# Strand pairing and side-chain fit in a minibinder for APE_0516.1

A tyrosine on an exposed strand marked the binding site on UPF0113 protein APE_0516.1 from Aeropyrum pernix. The first helix of a 75-residue minibinder lay against its ring, while the binder's first and third strands paired with the target's backbone.

Target sequence: MQGEEEGLSRYRLRPPTPREERLVEGFLRAIGFKVNPYAEGMTVLDPGGKFKEVFYLPWGLRRAVERLPLHYSAGLNLGSIGERGFRPSLHLARELAPLCGSPVKCIRLSPRGEKLFLYSRDVYGDNIASHTSGAALVVGSNGQPLGWGVGLSRDGLLIVKPLRDLGWYLRRGG

Starting binder: MTLQEAKEIAKLLLEDLIKKGADPKFIEALKEMIENIDKNPEAIELFDIDLEGTGKPAVSLIDKNLGFMVVIFEN

Predicted starting complex, target first:
Amino acid sequence: MQGEEEGLSRYRLRPPTPREERLVEGFLRAIGFKVNPYAEGMTVLDPGGKFKEVFYLPWGLRRAVERLPLHYSAGLNLGSIGERGFRPSLHLARELAPLCGSPVKCIRLSPRGEKLFLYSRDVYGDNIASHTSGAALVVGSNGQPLGWGVGLSRDGLLIVKPLRDLGWYLRRGG
Amino acid sequence: MTLQEAKEIAKLLLEDLIKKGADPKFIEALKEMIENIDKNPEAIELFDIDLEGTGKPAVSLIDKNLGFMVVIFEN
């Protein structure tokens, strides 16, 4: 995102549209969730441009500050929505890594696979310690979250393709 | 609102979260964000937002490294 902001804020914090909700829920379902764990707090930070950030803000944390007429909520970045749909954040990967296998689909890499993945290279065969097809959370040999990727098989060869930053993804067309 | 004012409000939120036994991950994220206001301010964004449904302006405090947001708004 390359926009410069003026001195007057144009950011809106709003509920997701039905399309935005379906995009996030579709991703969560693809990685193994039967029920959206963030349903009660999905919120969109909308700068008025092409890209929007999606947060989980559990509004049940509201409280009035006794001396001030203020309320607050707090929450975590889930990812962004752009022209190509929902892109999960690395923060979400960190949050979900403890749930690998129950229910989160995860791909585990060898130490060499980790290096390839972190340099945004496709990872093949021997460098994949545990594989699943489709969208998955990619973890290193010690279970540490590395990011997001897509598992696939071609002529019997297992492949993991990193989910790249938005710019790369747009250049490659998807 | 200044960043130091936002920090003081975040400390009150932290006290409330601890008292209510909130999710330990939220508590730890908020603690870390409060420390980062002083120690790593480049990661911290503070800006006005339009909070839909309240009719009142609100302020957002975001730690970009943690992916953590606090929204502060009037009743």

All structures were computed, and every outcome was judged from the modelled interface rather than measured. Residues below belong to the binder unless assigned to the target.

## Met69 to Leu and Phe73 to Leu

In the third strand, Met69 lay among target Leu13, Leu45, Phe55 and Leu57, and Phe73 against target His71 and Tyr72. Predicted binding was about the same, and the start remained the current lead. Of those side-chain contacts, only the one to target Phe55 survived. Both positions kept their backbone hydrogen bonds, which may explain the tolerance.

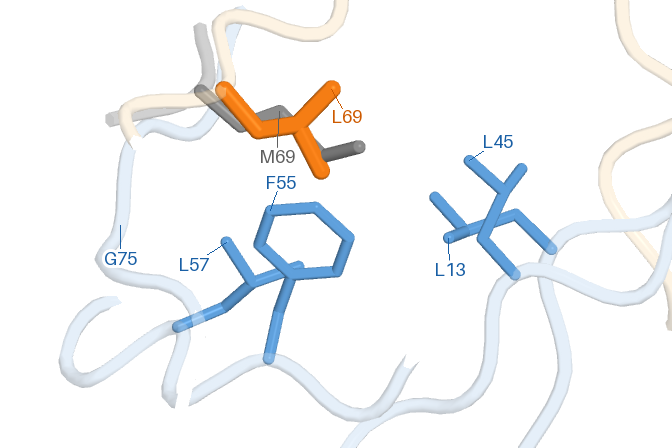
Met69 to Leu near target Leu13, Leu45, Phe55 and Leu57, with the old side chain gray, the new orange and target residues blue. Throughout, dashed lines are the polar contacts of just the one model drawn; the text follows the consensus of the predictions, so the two can differ.

## Leu13 to Trp and Phe73 to Ser

Leu13, in the first helix, shared target Tyr72 with Phe73. This mutant was a poorer predicted binder. Trp13 also reached target Leu61, Ala64 and Val65, but Ser73 kept only its backbone pairing, and Asp16 lost its hydrogen bond to target Tyr72. The bulky indole may have shifted the helix.

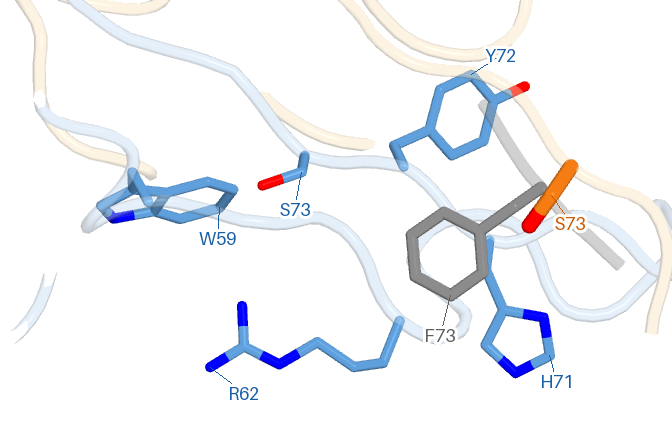
Phe73 to Ser beside target His71 and Tyr72.

## Leu12 to Gln and Phe26 to Ile

Leu12 had no lasting partner, whereas Phe26, in the second helix, met target Tyr56, Pro58, Leu61 and Leu76. The pair left predicted binding essentially unchanged. Gln12 grazed target Leu68 and Ile26 settled against target Trp59, suggesting that a smaller hydrophobic group could serve at position 26.

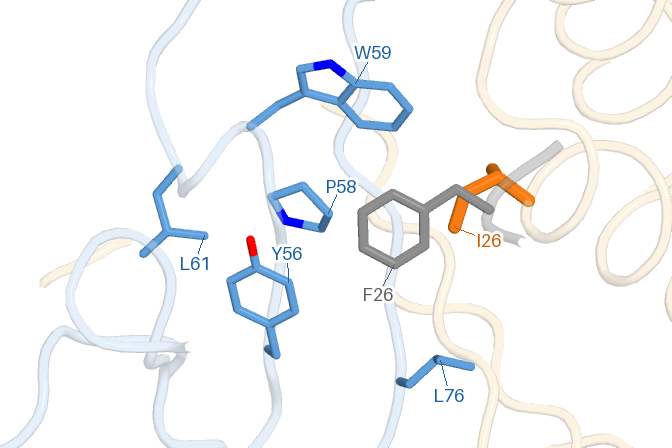
Phe26 to Ile with target Tyr56, Pro58, Trp59, Leu61 and Leu76.

## Asp48 to Ser and Phe73 to Asn

Asp48, in the first strand, brushed target Tyr11, while Phe73 rested on target His71 and Tyr72. The result was neither a better nor a poorer predicted binder. Ser48 formed a backbone hydrogen bond with target Ser9, and Asn73 stayed paired with target His71. The ring at 73 again appeared dispensable.

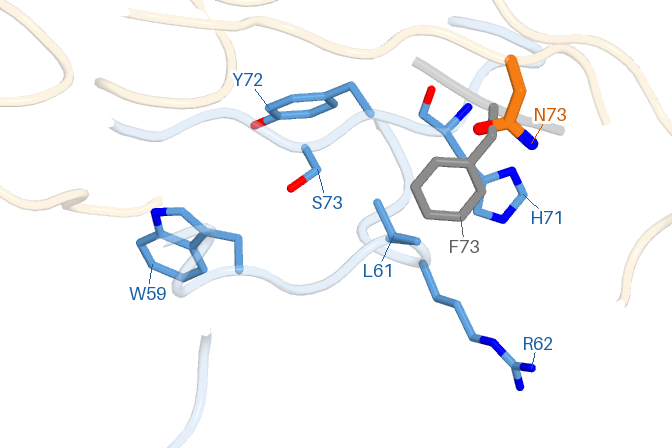
Phe73 to Asn beside target His71 and Tyr72.

## Phe47 to His and Met69 to Val

Phe47, in the first strand, touched target Tyr11 and Leu45, and Met69 occupied the adjoining hydrophobic patch. The mutant was probably a poorer predicted binder. His47 retained target Tyr11, and Val69 reached only target Phe55 and Gly75. Withdrawing both side chains from target Leu45 may have left that patch underfilled.

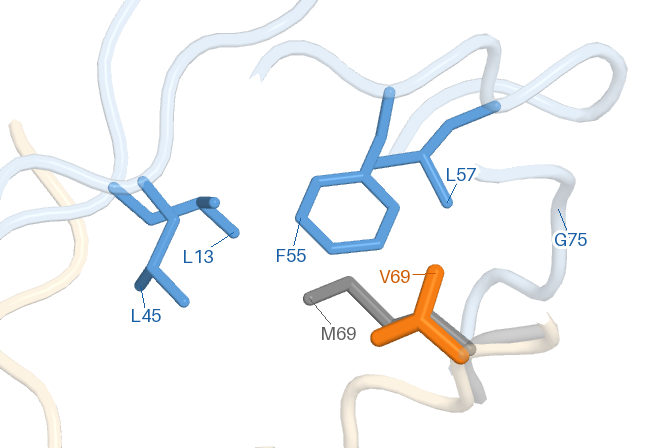
Met69 to Val among target Leu13, Leu45, Phe55 and Leu57.

## Lys20 to Tyr and Val71 to His

Lys20, in the first helix, skimmed target Arg63. Val71, in the third strand, touched target Leu13 and paired with target Ser73. A far poorer predicted binder resulted. It could not be placed reliably on the target, so its contacts were unknown. A larger, polar histidine may have fitted badly within the strand pairing.

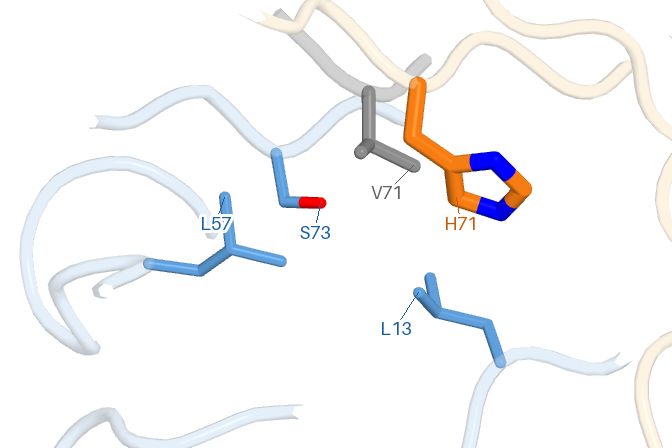
Val71 to His with target Leu13, Leu57 and Ser73.

## Asp50 to Ile and Asn65 to Asp

Asp50 paired with the backbone of target Tyr11 and Leu13, and loop residue Asn65 lightly touched target His91 and Arg94. This mutant was a better predicted binder and became the current lead. Ile50 kept the pairing and added contact with target Arg12, while Asp65 made a backbone hydrogen bond with target Arg94. Isoleucine suits strands and aspartate complements arginine, so either replacement could have helped.

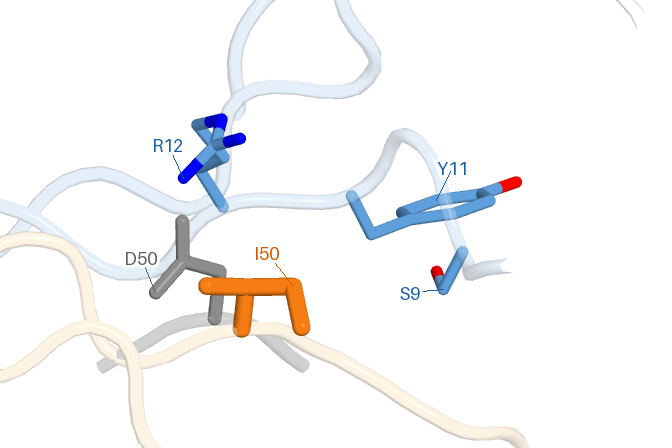
Asp50 to Ile alongside target Ser9, Tyr11 and Arg12.

## Leu13 to Val and Ile72 to Ser

Leu13 leaned on target Tyr72, and Ile72, in the third strand, on target Leu70. Shrinking both gave a much poorer predicted binder. No dependable arrangement of the complex emerged. The replacements may have removed hydrophobic support where helix and strand met the target together.

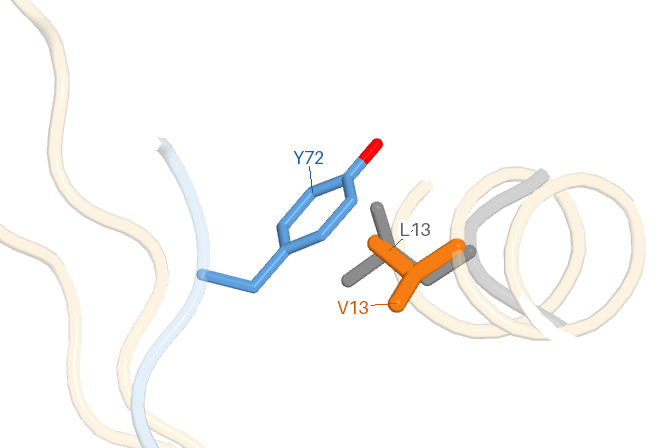
Leu13 to Val near target Tyr72, with the old binder laid onto the new pose.

## Ile49 to Tyr and Leu51 to Asp

Both first-strand residues contacted target Leu13, and Ile49 also met target Tyr11. Predicted binding was far poorer. Tyr49 retained only target Leu13, Asp51 had no consistent partner, and Ile50 lost its pairing with target Tyr11 and its contact with target Arg12. The larger ring may have pried the strands apart.

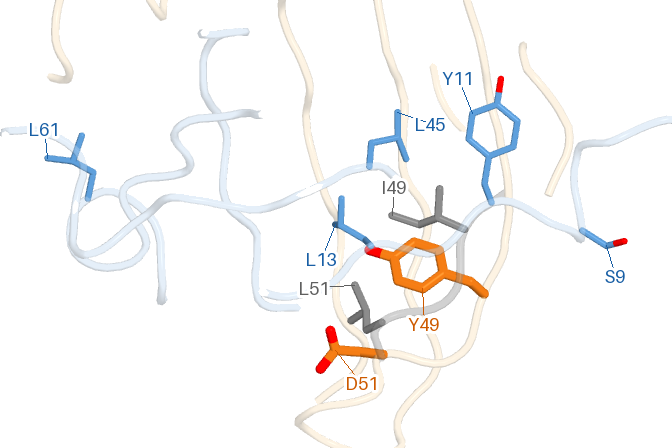
Ile49 to Tyr and Leu51 to Asp near target Tyr11, Leu13 and Leu45.

## Phe26 to Leu and Ile49 to Tyr

In the current lead, Phe26 touched target Tyr56, Pro58 and Gly75, while Ile49 spanned target Tyr11 and Leu13. This too was a far poorer predicted binder, and its position on the target was uncertain. Suspicion fell on Tyr49, shared with the preceding mutant, although it was never tested alone.

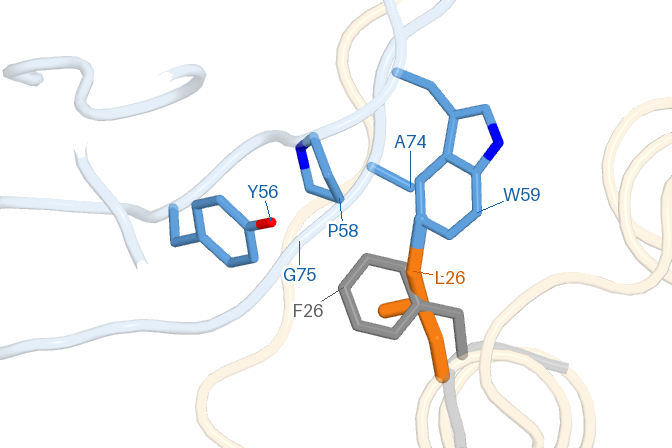
Phe26 to Leu with target Tyr56, Pro58 and Gly75.

## Leu13 to Ile and Ile62 to Phe

Leu13 sat against target Tyr72, and Ile62, in the second strand, only just reached target Leu45 and Phe55. Together the replacements made a better predicted binder, and both were carried forward. Ile13 preserved the tyrosine contact, while Phe62 lay against target Phe55 and Asn77. The added ring plausibly filled space beside the target's own phenylalanine, though Ile13 may also have contributed.

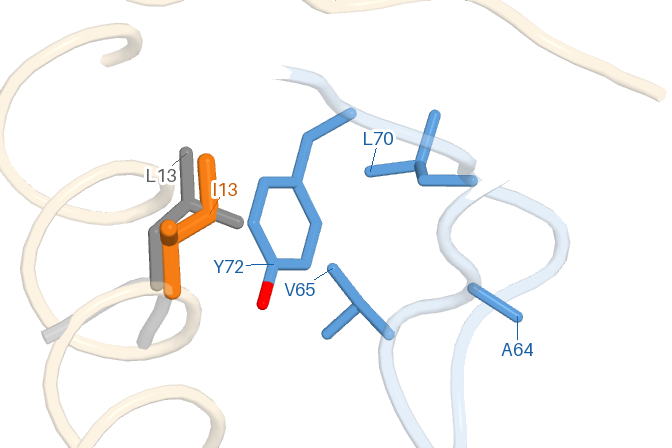
Leu13 to Ile with target Ala64, Val65, Leu70 and Tyr72.

## Phe47 to Val and Glu52 to Val

Phe47 contacted target Tyr11 and Leu45. Glu52, just beyond the first strand, paired with target Leu13 and lay along target Arg14. The mutant ranked as a far poorer predicted binder. Val47 lost target Leu45, whereas Val52 kept both partners and added target Arg12. Like charges approached elsewhere, Lys20 near target Arg62 and Asp48 near target Glu6, but the contacts did not clearly explain so large a decline.

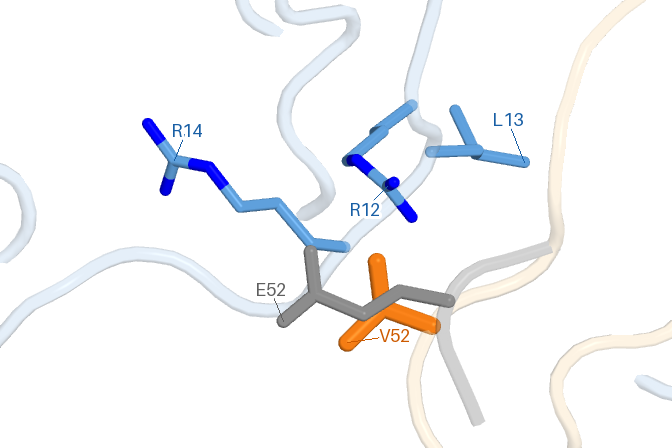
Glu52 to Val alongside target Arg12, Leu13 and Arg14.

## Phe26 to Leu and Glu52 to Ala

Phe26 now met target Tyr56, Pro58, Trp59 and Gly75, and Glu52 still adjoined target Leu13 and Arg14. Predicted binding stayed about level. Leu26 touched target Ala74, and Ala52 preserved the glutamate's contacts, suggesting that the charge was unnecessary. Tolerance of Leu26 here further implicated Tyr49 in the earlier loss.

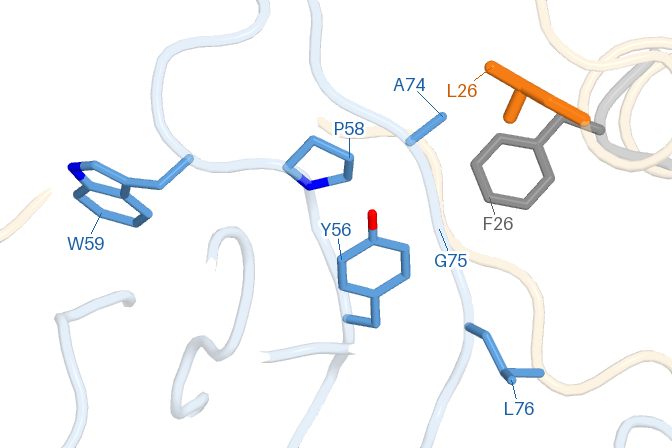
Phe26 to Leu among target Tyr56, Pro58, Trp59 and Ala74.

## Phe47 to Lys and Leu51 to Asp

Along the first strand, Phe47 covered target Tyr11 and Leu45, and Leu51 touched target Leu13. A slightly better predicted binder emerged and became the current lead. Lys47 kept the tyrosine contact, while Asp51 scarcely reached target Leu13. Ile49 took up target Leu45, Phe73 reached target Leu13, and Asn75 paired with target Pro69. These adjustments may have offset the lost hydrophobic contacts.

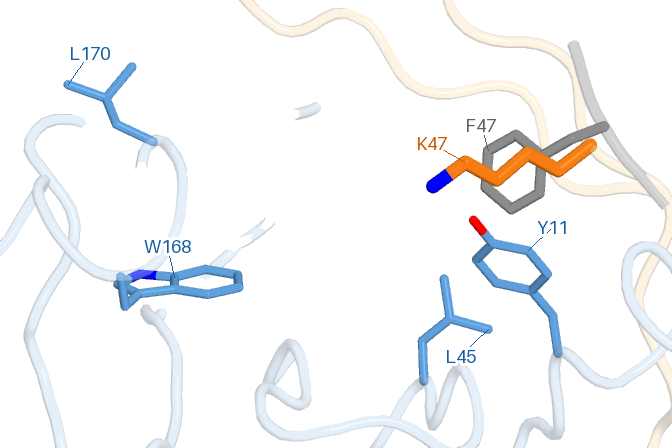
Phe47 to Lys with target Tyr11, Leu45, Trp168 and Leu170.

## Ile72 to Phe and Asn75 to Tyr

Ile72 rested on target Leu70. The terminal Asn75 paired with target Pro69, touched target Leu70 and hydrogen-bonded to target His71. With both rings introduced, the design was a poorer predicted binder. Phe72 switched to target Tyr72, and Tyr75 added target Ala64 but lost the histidine hydrogen bond. Extra bulk apparently did not compensate for the original fit.

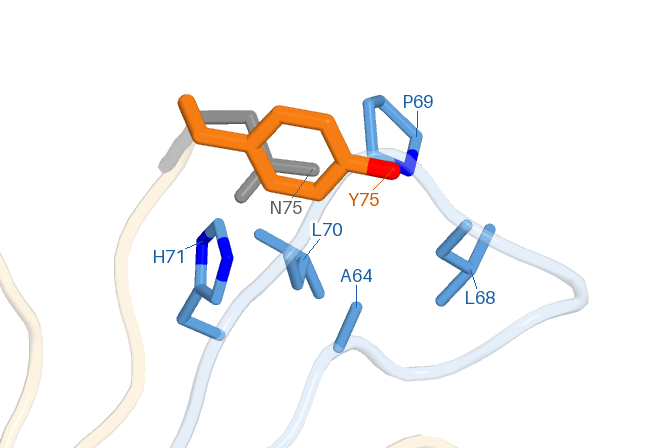
Asn75 to Tyr near target Ala64, Pro69, Leu70 and His71.

## Lys47 to Ile and Asn75 to Gln

Lys47 lay against target Tyr11, and Asn75 against target Pro69, Leu70 and His71. Predicted binding was slightly poorer. Ile47 kept the tyrosine contact, but Ile49 lost target Leu45. Gln75 hydrogen-bonded to the backbone of target Leu70 instead of to target His71, hinting that the shorter amide was better placed.

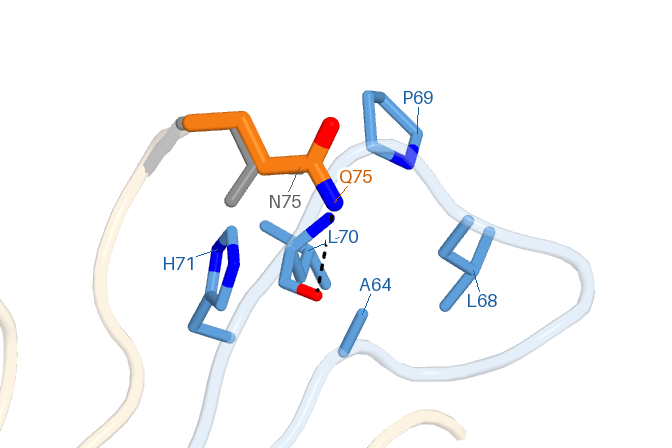
Asn75 to Gln near target Pro69, Leu70 and His71.

## Leu12 to Phe and Leu66 to Thr

Leu12, in the first helix, now touched target Leu68, and loop residue Leu66 grazed target His91. The mutant was a comparable predicted binder, so the current lead stood. Phe12 added target Val65, while Thr66 made only glancing contacts. Both positions seemed peripheral.

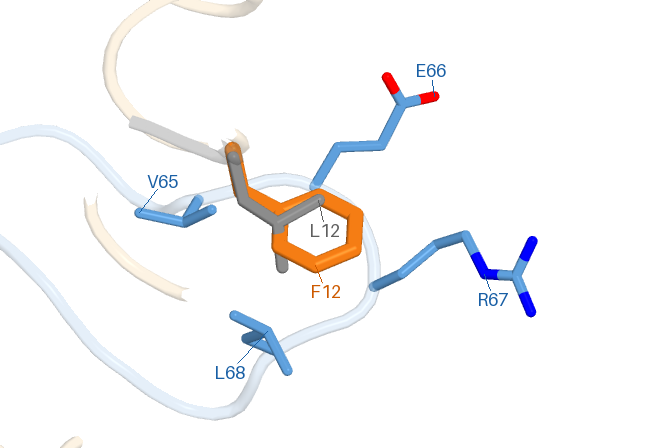
Leu12 to Phe beside target Val65 and Leu68.

## The resulting design and the target's preferences

The best design carried Ile13, Lys47, Ile50, Asp51, Phe62 and Asp65, and was a far better predicted binder than the start, with a confidently modelled interface.

Final binder: MTLQEAKEIAKLILEDLIKKGADPKFIEALKEMIENIDKNPEAIELKDIIDEGTGKPAVSLFDKDLGFMVVIFEN

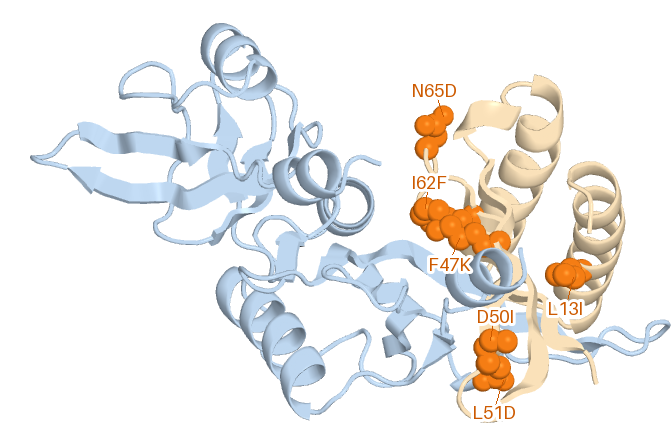
The final complex, with the target pale blue, the binder pale orange and side chains differing from the start as orange spheres.

The predictions favored backbone pairing along two edges: positions 50 and 52 with target Tyr11 and Leu13, and alternate positions from 67 to 75 with the target stretch from Asn77 back to Pro69. Compact hydrophobic side chains accompanied that pairing, with Ile49 and Val71 at target Leu13, Ile72 at target Leu70 and Ile13 at target Tyr72. The favored combinations also placed Ile50 along target Arg12, Phe62 and Met69 against target Phe55, Asp65 near target Arg94, and a short amide at 75 beside target His71.

Positions 12, 26 and 73 accepted varied side chains in some combinations. Because replacements came in pairs, individual preferences remained inferences, but the predictions argued against large rings at 13, 49 or 72, histidine at 71, valine at both 47 and 52, and shrinking 13 and 72 together.